User: The target is an SRPBCC domain-containing protein from a Deltaproteobacteria bacterium.

Target sequence: MREIHTEIEIAAGKDAVWSVLTDFAAYPDWNPFLHTVAAELHPGAAVAMTIVVGTRTFEGDARMLRVVPEREMRWAGPISRLKGIVFRGEHYFMLEELAPGRVRLLHGEHFGGLSLPLIGGWMGRTLAPAYVAMNVALKRRAETAIAAAR

Starting minibinder: EEIDDELIEIIKAVIKKYIEDHKDDFKSASDVKEHFVKKIKKNSKGNPEDLKIFLKLIRKVFRVDDDFILEALEKDR

Structure prediction before any mutation:
Amino acid sequence: MREIHTEIEIAAGKDAVWSVLTDFAAYPDWNPFLHTVAAELHPGAAVAMTIVVGTRTFEGDARMLRVVPEREMRWAGPISRLKGIVFRGEHYFMLEELAPGRVRLLHGEHFGGLSLPLIGGWMGRTLAPAYVAMNVALKRRAETAIAAAR
Amino acid sequence: EEIDDELIEIIKAVIKKYIEDHKDDFKSASDVKEHFVKKIKKNSKGNPEDLKIFLKLIRKVFRVDDDFILEALEKDR
């Protein structure tokens, strides 16, 4: 498996979804996958995160590659070359506006590393569902925020 | 440059996960070690220098601590 790609439609505007997605300080309150993220929102910024997959928690690092407000956030890690030889990823979030107040989130990751042929089962059974779980939680939070703002 | 404890643990986790997914294919730790090296070589599409480094890391893990392999093979016996 070389890519995980997921999509979900969210009944909220791109500004509301982007606000939830980029409010890293709130991630521990709602995000079942990326429990914490610390980063500045510009290319080149260091990204530090704790990641929950199945019953395990991992610490990870990355470098921000691209930030286009209300459209795209993308990072790649780990920063260590030796760890990257084993397992590395380029994680992306993209927002497509379908209509006012309705967006599609594209959420996924491109993977590399010499361990990939060895962990395909885990990636499909355990890792991929974590991306979907985050999407559902993000949708719920963004749609709840819109309802509360009324 | 130097192989640290964190990198060793990452490699152990990869090996453990592989054993869990293919448990019935192995009868001994030696069998796992030989199979693992061969599988990486056969399926590698990466940079040849990176492959060399990865195999060196794998072999180092096997030299310094291979008890985890037997434990993984016997987990739900």

The structures and binding effects discussed here, however plausible, are predictions rather than measurements.

Is the binder with Ile10→Ser and Asp50→Trp predicted to bind better, worse or the same?

Reply: Far worse. Ile10 in helix 1 rests against target Lys83, while Asp50 in helix 3 pairs with target Arg81 and touches Ile85. The candidate cannot be placed reliably, so lost hydrophobic contact, lost charge and added bulk all remain possible causes.

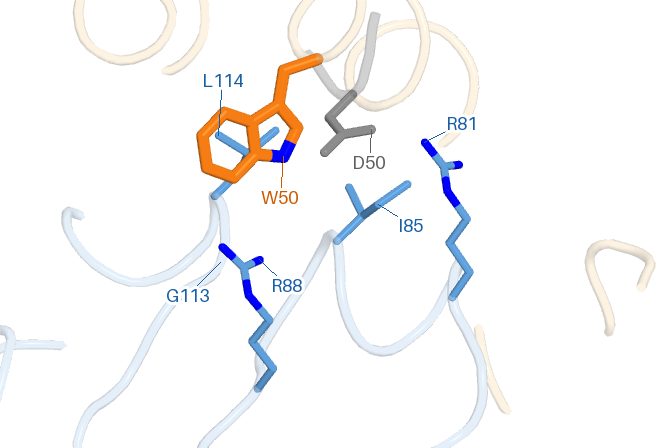
Asp50→Trp overlaid on the starting pose near target Arg81, Ile85 and Leu114, with the old side chain gray, the new orange and target residues blue. Here and below, any dashes link polar atoms that lie close in one sampled model; the description keeps to bonds found in a majority of the models.

User: Do Phe36→Tyr, Lys39→Arg, Lys45→Arg and Asp50→Pro leave predicted affinity intact?

Reply: No, it drops sharply, and again no convincing pose emerges. Originally, Phe36 and Lys39 in helix 2 contact target Leu118, and loop residue Lys45 sits near the like-charged target Arg2. Proline may disturb helix 3, but no substitution is tested alone.

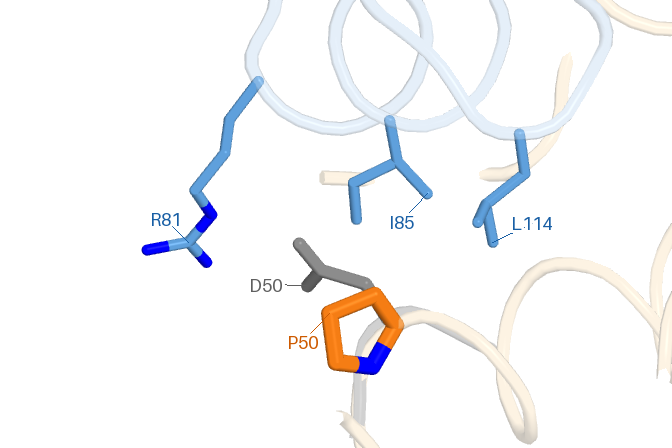
Asp50→Pro with target Arg81, Ile85 and Leu114.

User: How does Lys17→Val alter recognition of the target?

Reply: Predicted recognition improves greatly. Lysine in helix 1 lies against target Trp122; valine keeps that contact and adds Ile119. Binder Ile11 also reaches target Val86. A compact, uncharged side chain probably suits this greasy patch better. This candidate becomes the incumbent.

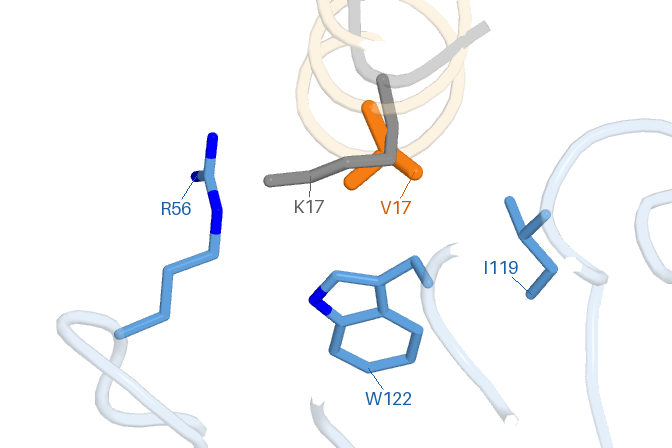
Lys17→Val with target Arg56, Ile119 and Trp122.

User: Do Ile40→Leu and Asn47→Gln compromise binding?

Reply: No, they are a predicted improvement, and both carry forward. Leu40 in helix 2 retains target Leu118 and adds Leu114, which the binder's loop now also touches through Ser44 and the longer Gln47. Binder Asp21 gains a hydrogen bond to the backbone of target Trp122. Covering Leu114 plausibly outweighs a few contacts lost elsewhere, though the credit cannot be divided.

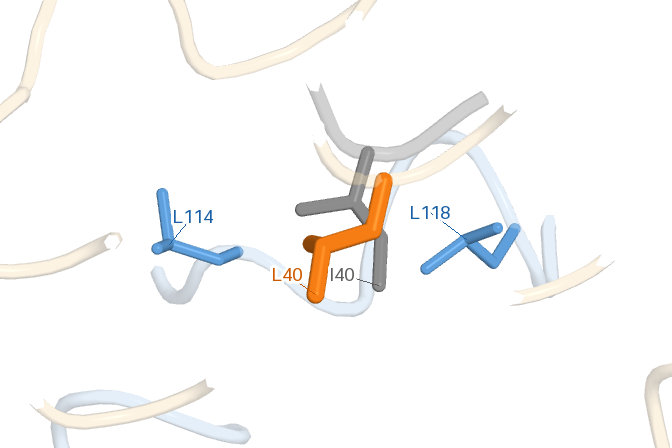
Ile40→Leu with target Leu114 and Leu118.

User: Do Glu2→Asn and Glu6→Gln undermine what the incumbent does well?

Reply: Yes, modelled binding weakens. Position 2 loses only a glancing contact with target Leu82. In helix 1, Gln6 trades glutamate's salt bridge with target Lys83 for a hydrogen bond, suggesting that the charge is useful.

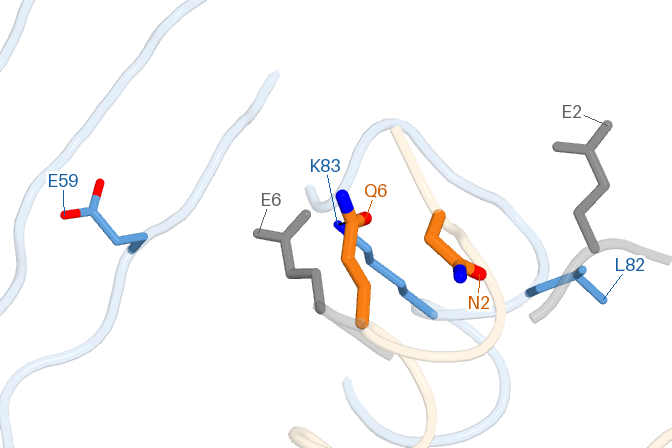
Glu6→Gln and Glu2→Asn with target Leu82 and Lys83.

User: For Asp21→Gln, which way does binding move?

Reply: Predicted binding stays about level. Aspartate in helix 1 pairs with target Arg125. Glutamine gives that up but extends backbone hydrogen bonding from target Trp122 to Leu118 and Gly121, and touches Ile119. The trade appears even, and the incumbent stays.

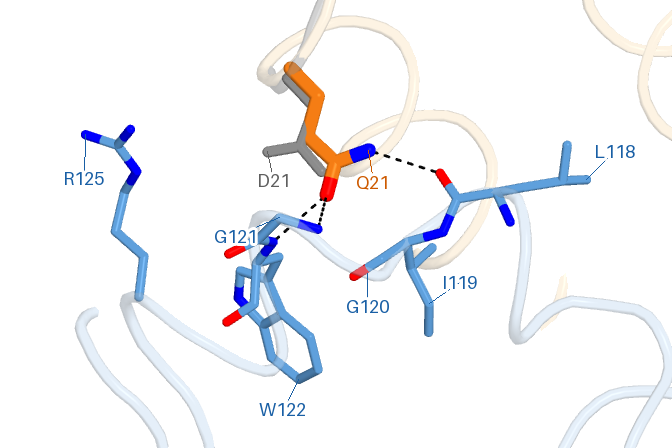
Asp21→Gln with target Leu118, Gly121, Trp122 and Arg125.

User: Is the candidate with Leu7→Gln, Ile10→Pro, Ala13→Leu and Leu51→Val better, worse or the same?

Reply: Far worse, by prediction. Gln7 hydrogen-bonds to target Ser80 but leaves Lys83. Pro10, Leu13 and Val51 add packing against target Val86, Phe58 and Leu114 respectively, yet binder Leu40 loses both its partners. Proline may distort helix 1 enough to outweigh the additions.

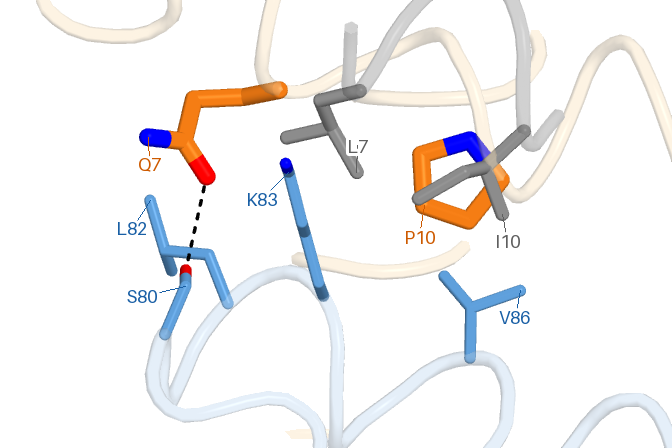
Leu7→Gln and Ile10→Pro with target Ser80, Leu82, Lys83 and Val86.

User: Does Asp21→Gln together with Ala72→Asp leave affinity intact?

Reply: No, computed affinity drops. Gln21 makes the same contacts as when it is neutral alone, which points to Asp72 in helix 4. Neither residue at 72 steadily touches the target, so the contacts offer no explanation.

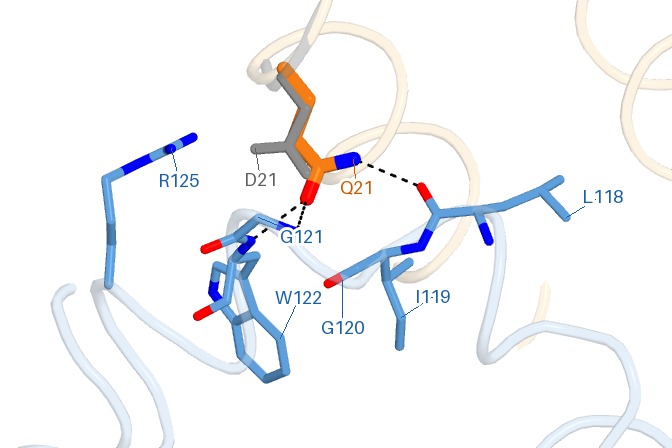
Asp21→Gln with target Leu118, Gly121, Trp122 and Arg125.

User: How do Lys16→Arg and Glu20→Leu alter recognition?

Reply: It worsens in the prediction. Both lie in helix 1 near target Arg56. Leu20 abandons glutamate's salt bridge with it, while Arg16 brings positive charge close where lysine only grazes it. Attraction probably gives way to repulsion.

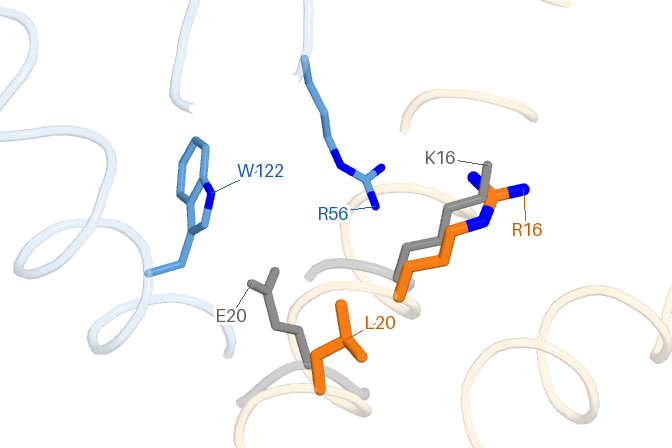
Lys16→Arg and Glu20→Leu with target Arg56 and Trp122.

User: Does Val14→Ser compromise binding?

Reply: Yes, the predicted loss is large. Valine in helix 1 sits against target Ser115; serine only brushes Ser115, Leu118 and Ile119. Binder Leu40 and Ser44 also lose target Leu114. A small polar group probably underfills this largely hydrophobic spot.

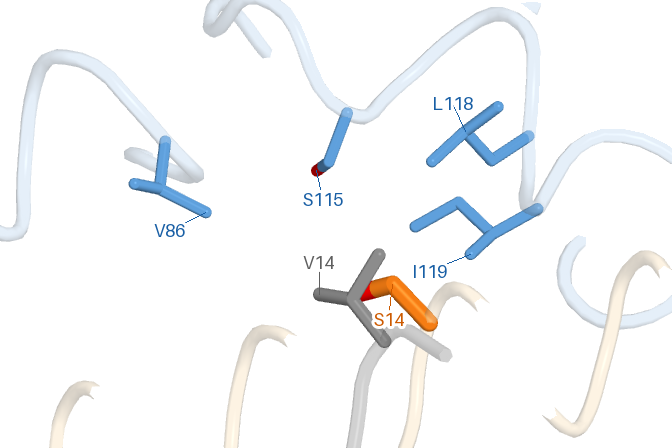
Val14→Ser with target Val86, Ser115, Leu118 and Ile119.

User: Do Asp4→Asn and Lys16→Ala undermine the incumbent's binding?

Reply: Yes, it is expected to weaken. Loop position 4 loses its charge and a faint contact with target Lys83, while Ala16, like lysine, scarcely touches target Arg56. Binder Leu40 slips off target Leu118, but the local changes do little to explain why.

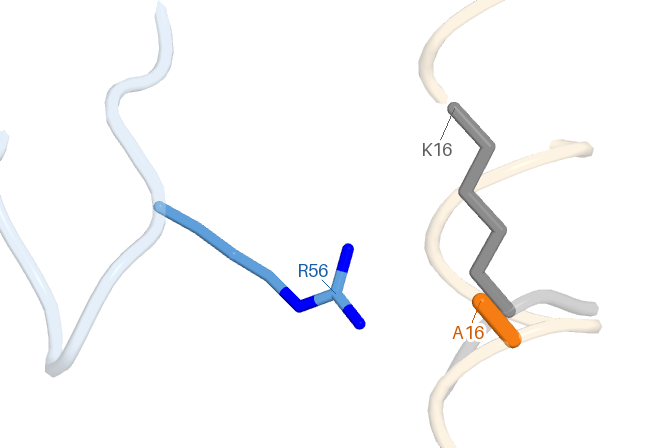
Lys16→Ala with target Arg56.

User: Which way does binding go with Leu7→Phe and Glu20→Lys?

Reply: Downward, in the prediction. Phe7 adds target Val86 to Leu82 and Lys83, but binder Glu6 and Ile10 lose their packing against Lys83. Lys20 forfeits the salt bridge with target Arg56. Crowding by the ring, charge reversal or both could be responsible.

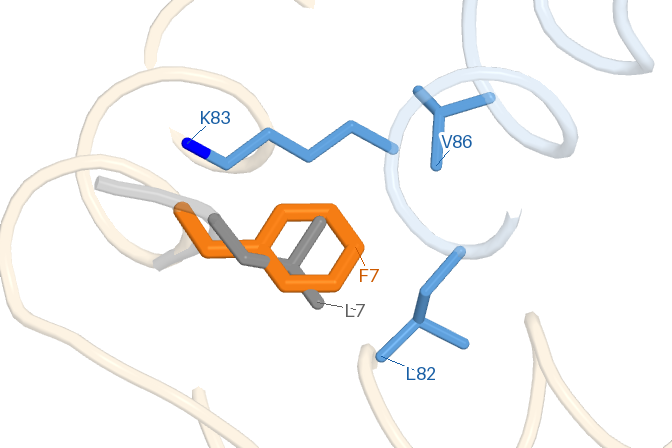
Leu7→Phe with target Leu82, Lys83 and Val86.

User: Are Glu1→Thr, Ile11→Arg, Ala13→Ile and Val17→Ala better, worse or the same for binding?

Reply: The prediction is far worse, with no dependable pose. In the incumbent, positions 1, 11 and 13 only skim target Leu82, Val86 and Phe58 respectively. Shrinking Val17 could cost its packing against target Ile119 and Trp122, and Arg11 brings charge to a nonpolar spot, but neither effect is isolated.

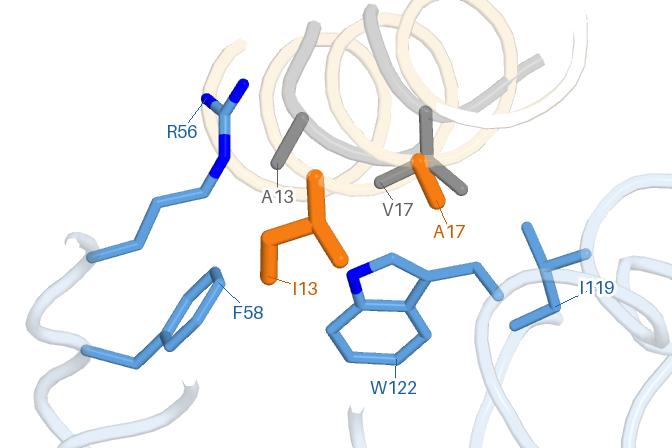
Val17→Ala and Ala13→Ile with target Arg56, Phe58, Ile119 and Trp122.

User: Does affinity survive Leu7→Ile, Asp21→Glu, Ser44→Met and Gln47→Met?

Reply: No, predicted affinity falls steeply. Ile7 loses target Lys83, and Glu21 keeps the salt bridge to target Arg125 but not the backbone hydrogen bond. Both methionines, along with binder Leu40, lose target Leu114. Greasier loop residues apparently do not guarantee better packing.

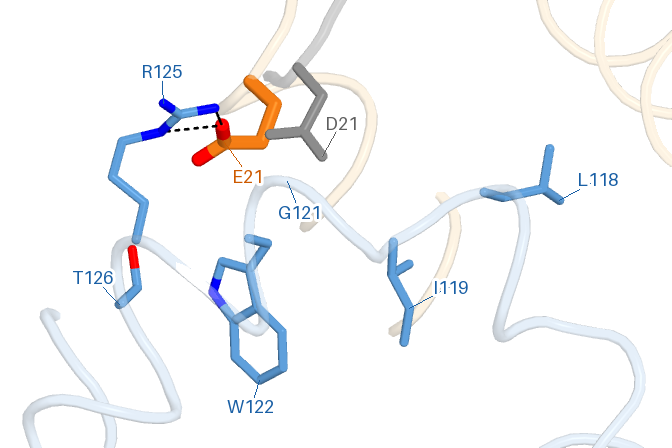
Asp21→Glu with target Gly121, Trp122 and Arg125.

User: How do Tyr18→Phe, Phe36→Asn, Asn43→Ile and Leu51→Lys alter recognition?

Reply: Modelled recognition worsens greatly. Phe18 keeps target Leu118 and Ile43 keeps Pro117, but Asn36 hardly reaches Leu118. Lys51, like leucine, only grazes target Leu114, which binder Leu40, Ser44 and Gln47 all release. Polar residues at 36 and 51 may unsettle this hydrophobic face.

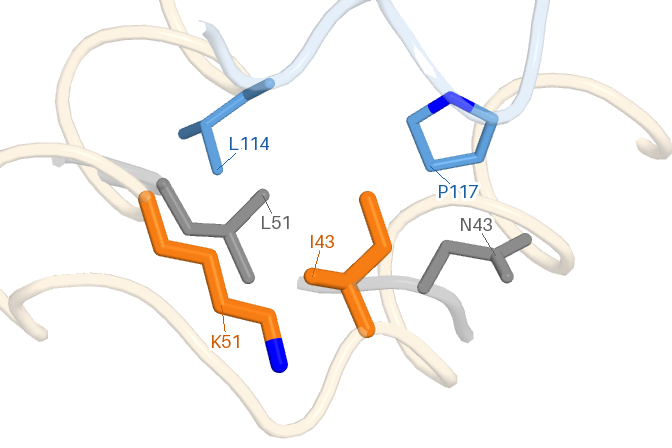
Asn43→Ile and Leu51→Lys with target Leu114 and Pro117.

User: Do Asp21→Gln, Ser28→Thr, Asn43→Thr and Arg63→Glu compromise binding?

Reply: No, predicted binding improves, making this candidate the incumbent. Gln21 repeats its backbone hydrogen bonds, and Thr43 in helix 2 touches target Pro117 as asparagine does. Positions 28 and 63 make no steady contact. Since Gln21 alone is neutral, the gain presumably involves the others, though the contacts do not show how.

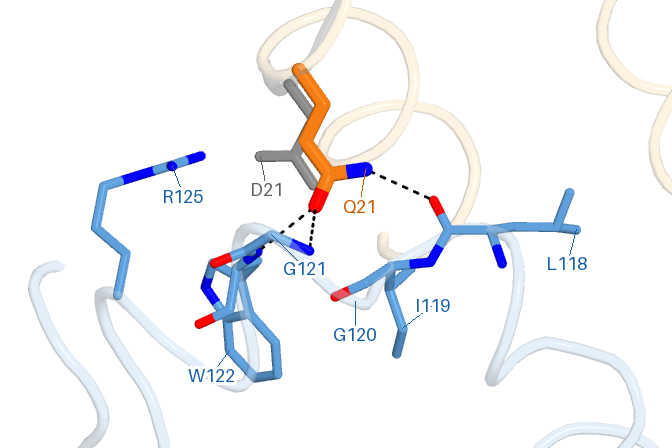
Asp21→Gln with target Leu118, Gly121, Trp122 and Arg125.

User: Do Ala13→Asn and Val37→Lys undermine what the incumbent does well?

Reply: Yes, severely in the prediction. Position 13 swaps a faint contact with target Phe58 for one with Arg56, and position 37 has no steady contact either way. Yet binder Leu40 loses target Leu114 and Leu118, and binder Asp4 loses its salt bridge with target Lys83. The binder's helices may be shifting.

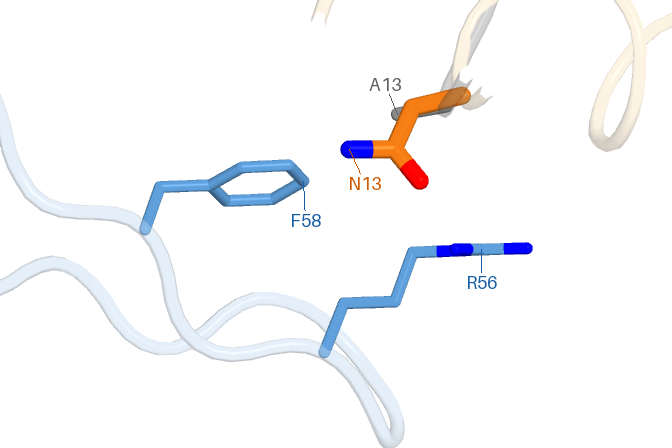
Ala13→Asn with target Arg56 and Phe58.

User: Which design comes out best overall, and what does this target want?

Reply: The best carries Lys17→Val, Asp21→Gln, Ser28→Thr, Ile40→Leu, Asn43→Thr, Asn47→Gln and Arg63→Glu. It has a confidently modelled interface and is predicted to bind far better than the starting design.

Final sequence: EEIDDELIEIIKAVIKVYIEQHKDDFKTASDVKEHFVKKLKKTSKGQPEDLKIFLKLIRKVFEVDDDFILEALEKDR

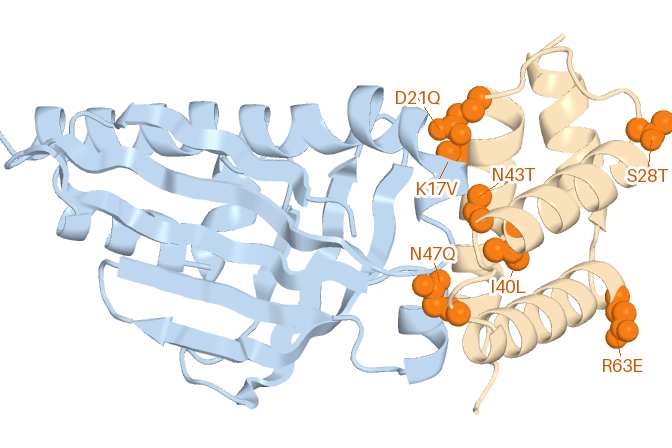
The final complex, with the target pale blue, the binder pale orange and side chains that differ from the start as orange spheres.

The predictions favor hydrophobic coverage of the target's stretch from Leu114 to Trp122. The clearest evidence is for valine at binder positions 14 and 17, where serine and lysine respectively fare far worse. Binder Tyr18, Phe36, Lys39 and Leu40 cover target Leu118, while Leu40, Ser44 and Gln47 meet Leu114. Binder Leu7 and Ile10 lie against target Lys83, and Ile53 and Phe54 against target Ile85 and Val86.

Around that core, the predictions favor acidic binder residues at 4 and 6 facing target Lys83, and at 20 facing target Arg56. Position 21 accepts aspartate or glutamine, both of which hydrogen-bond to the target backbone.

On evidence mostly from combined substitutions, they disfavor proline in the binding helices, positive charge close to target Arg56, polar replacements for hydrophobic binder residues, and changes that pull binder Leu40 off its two target leucines.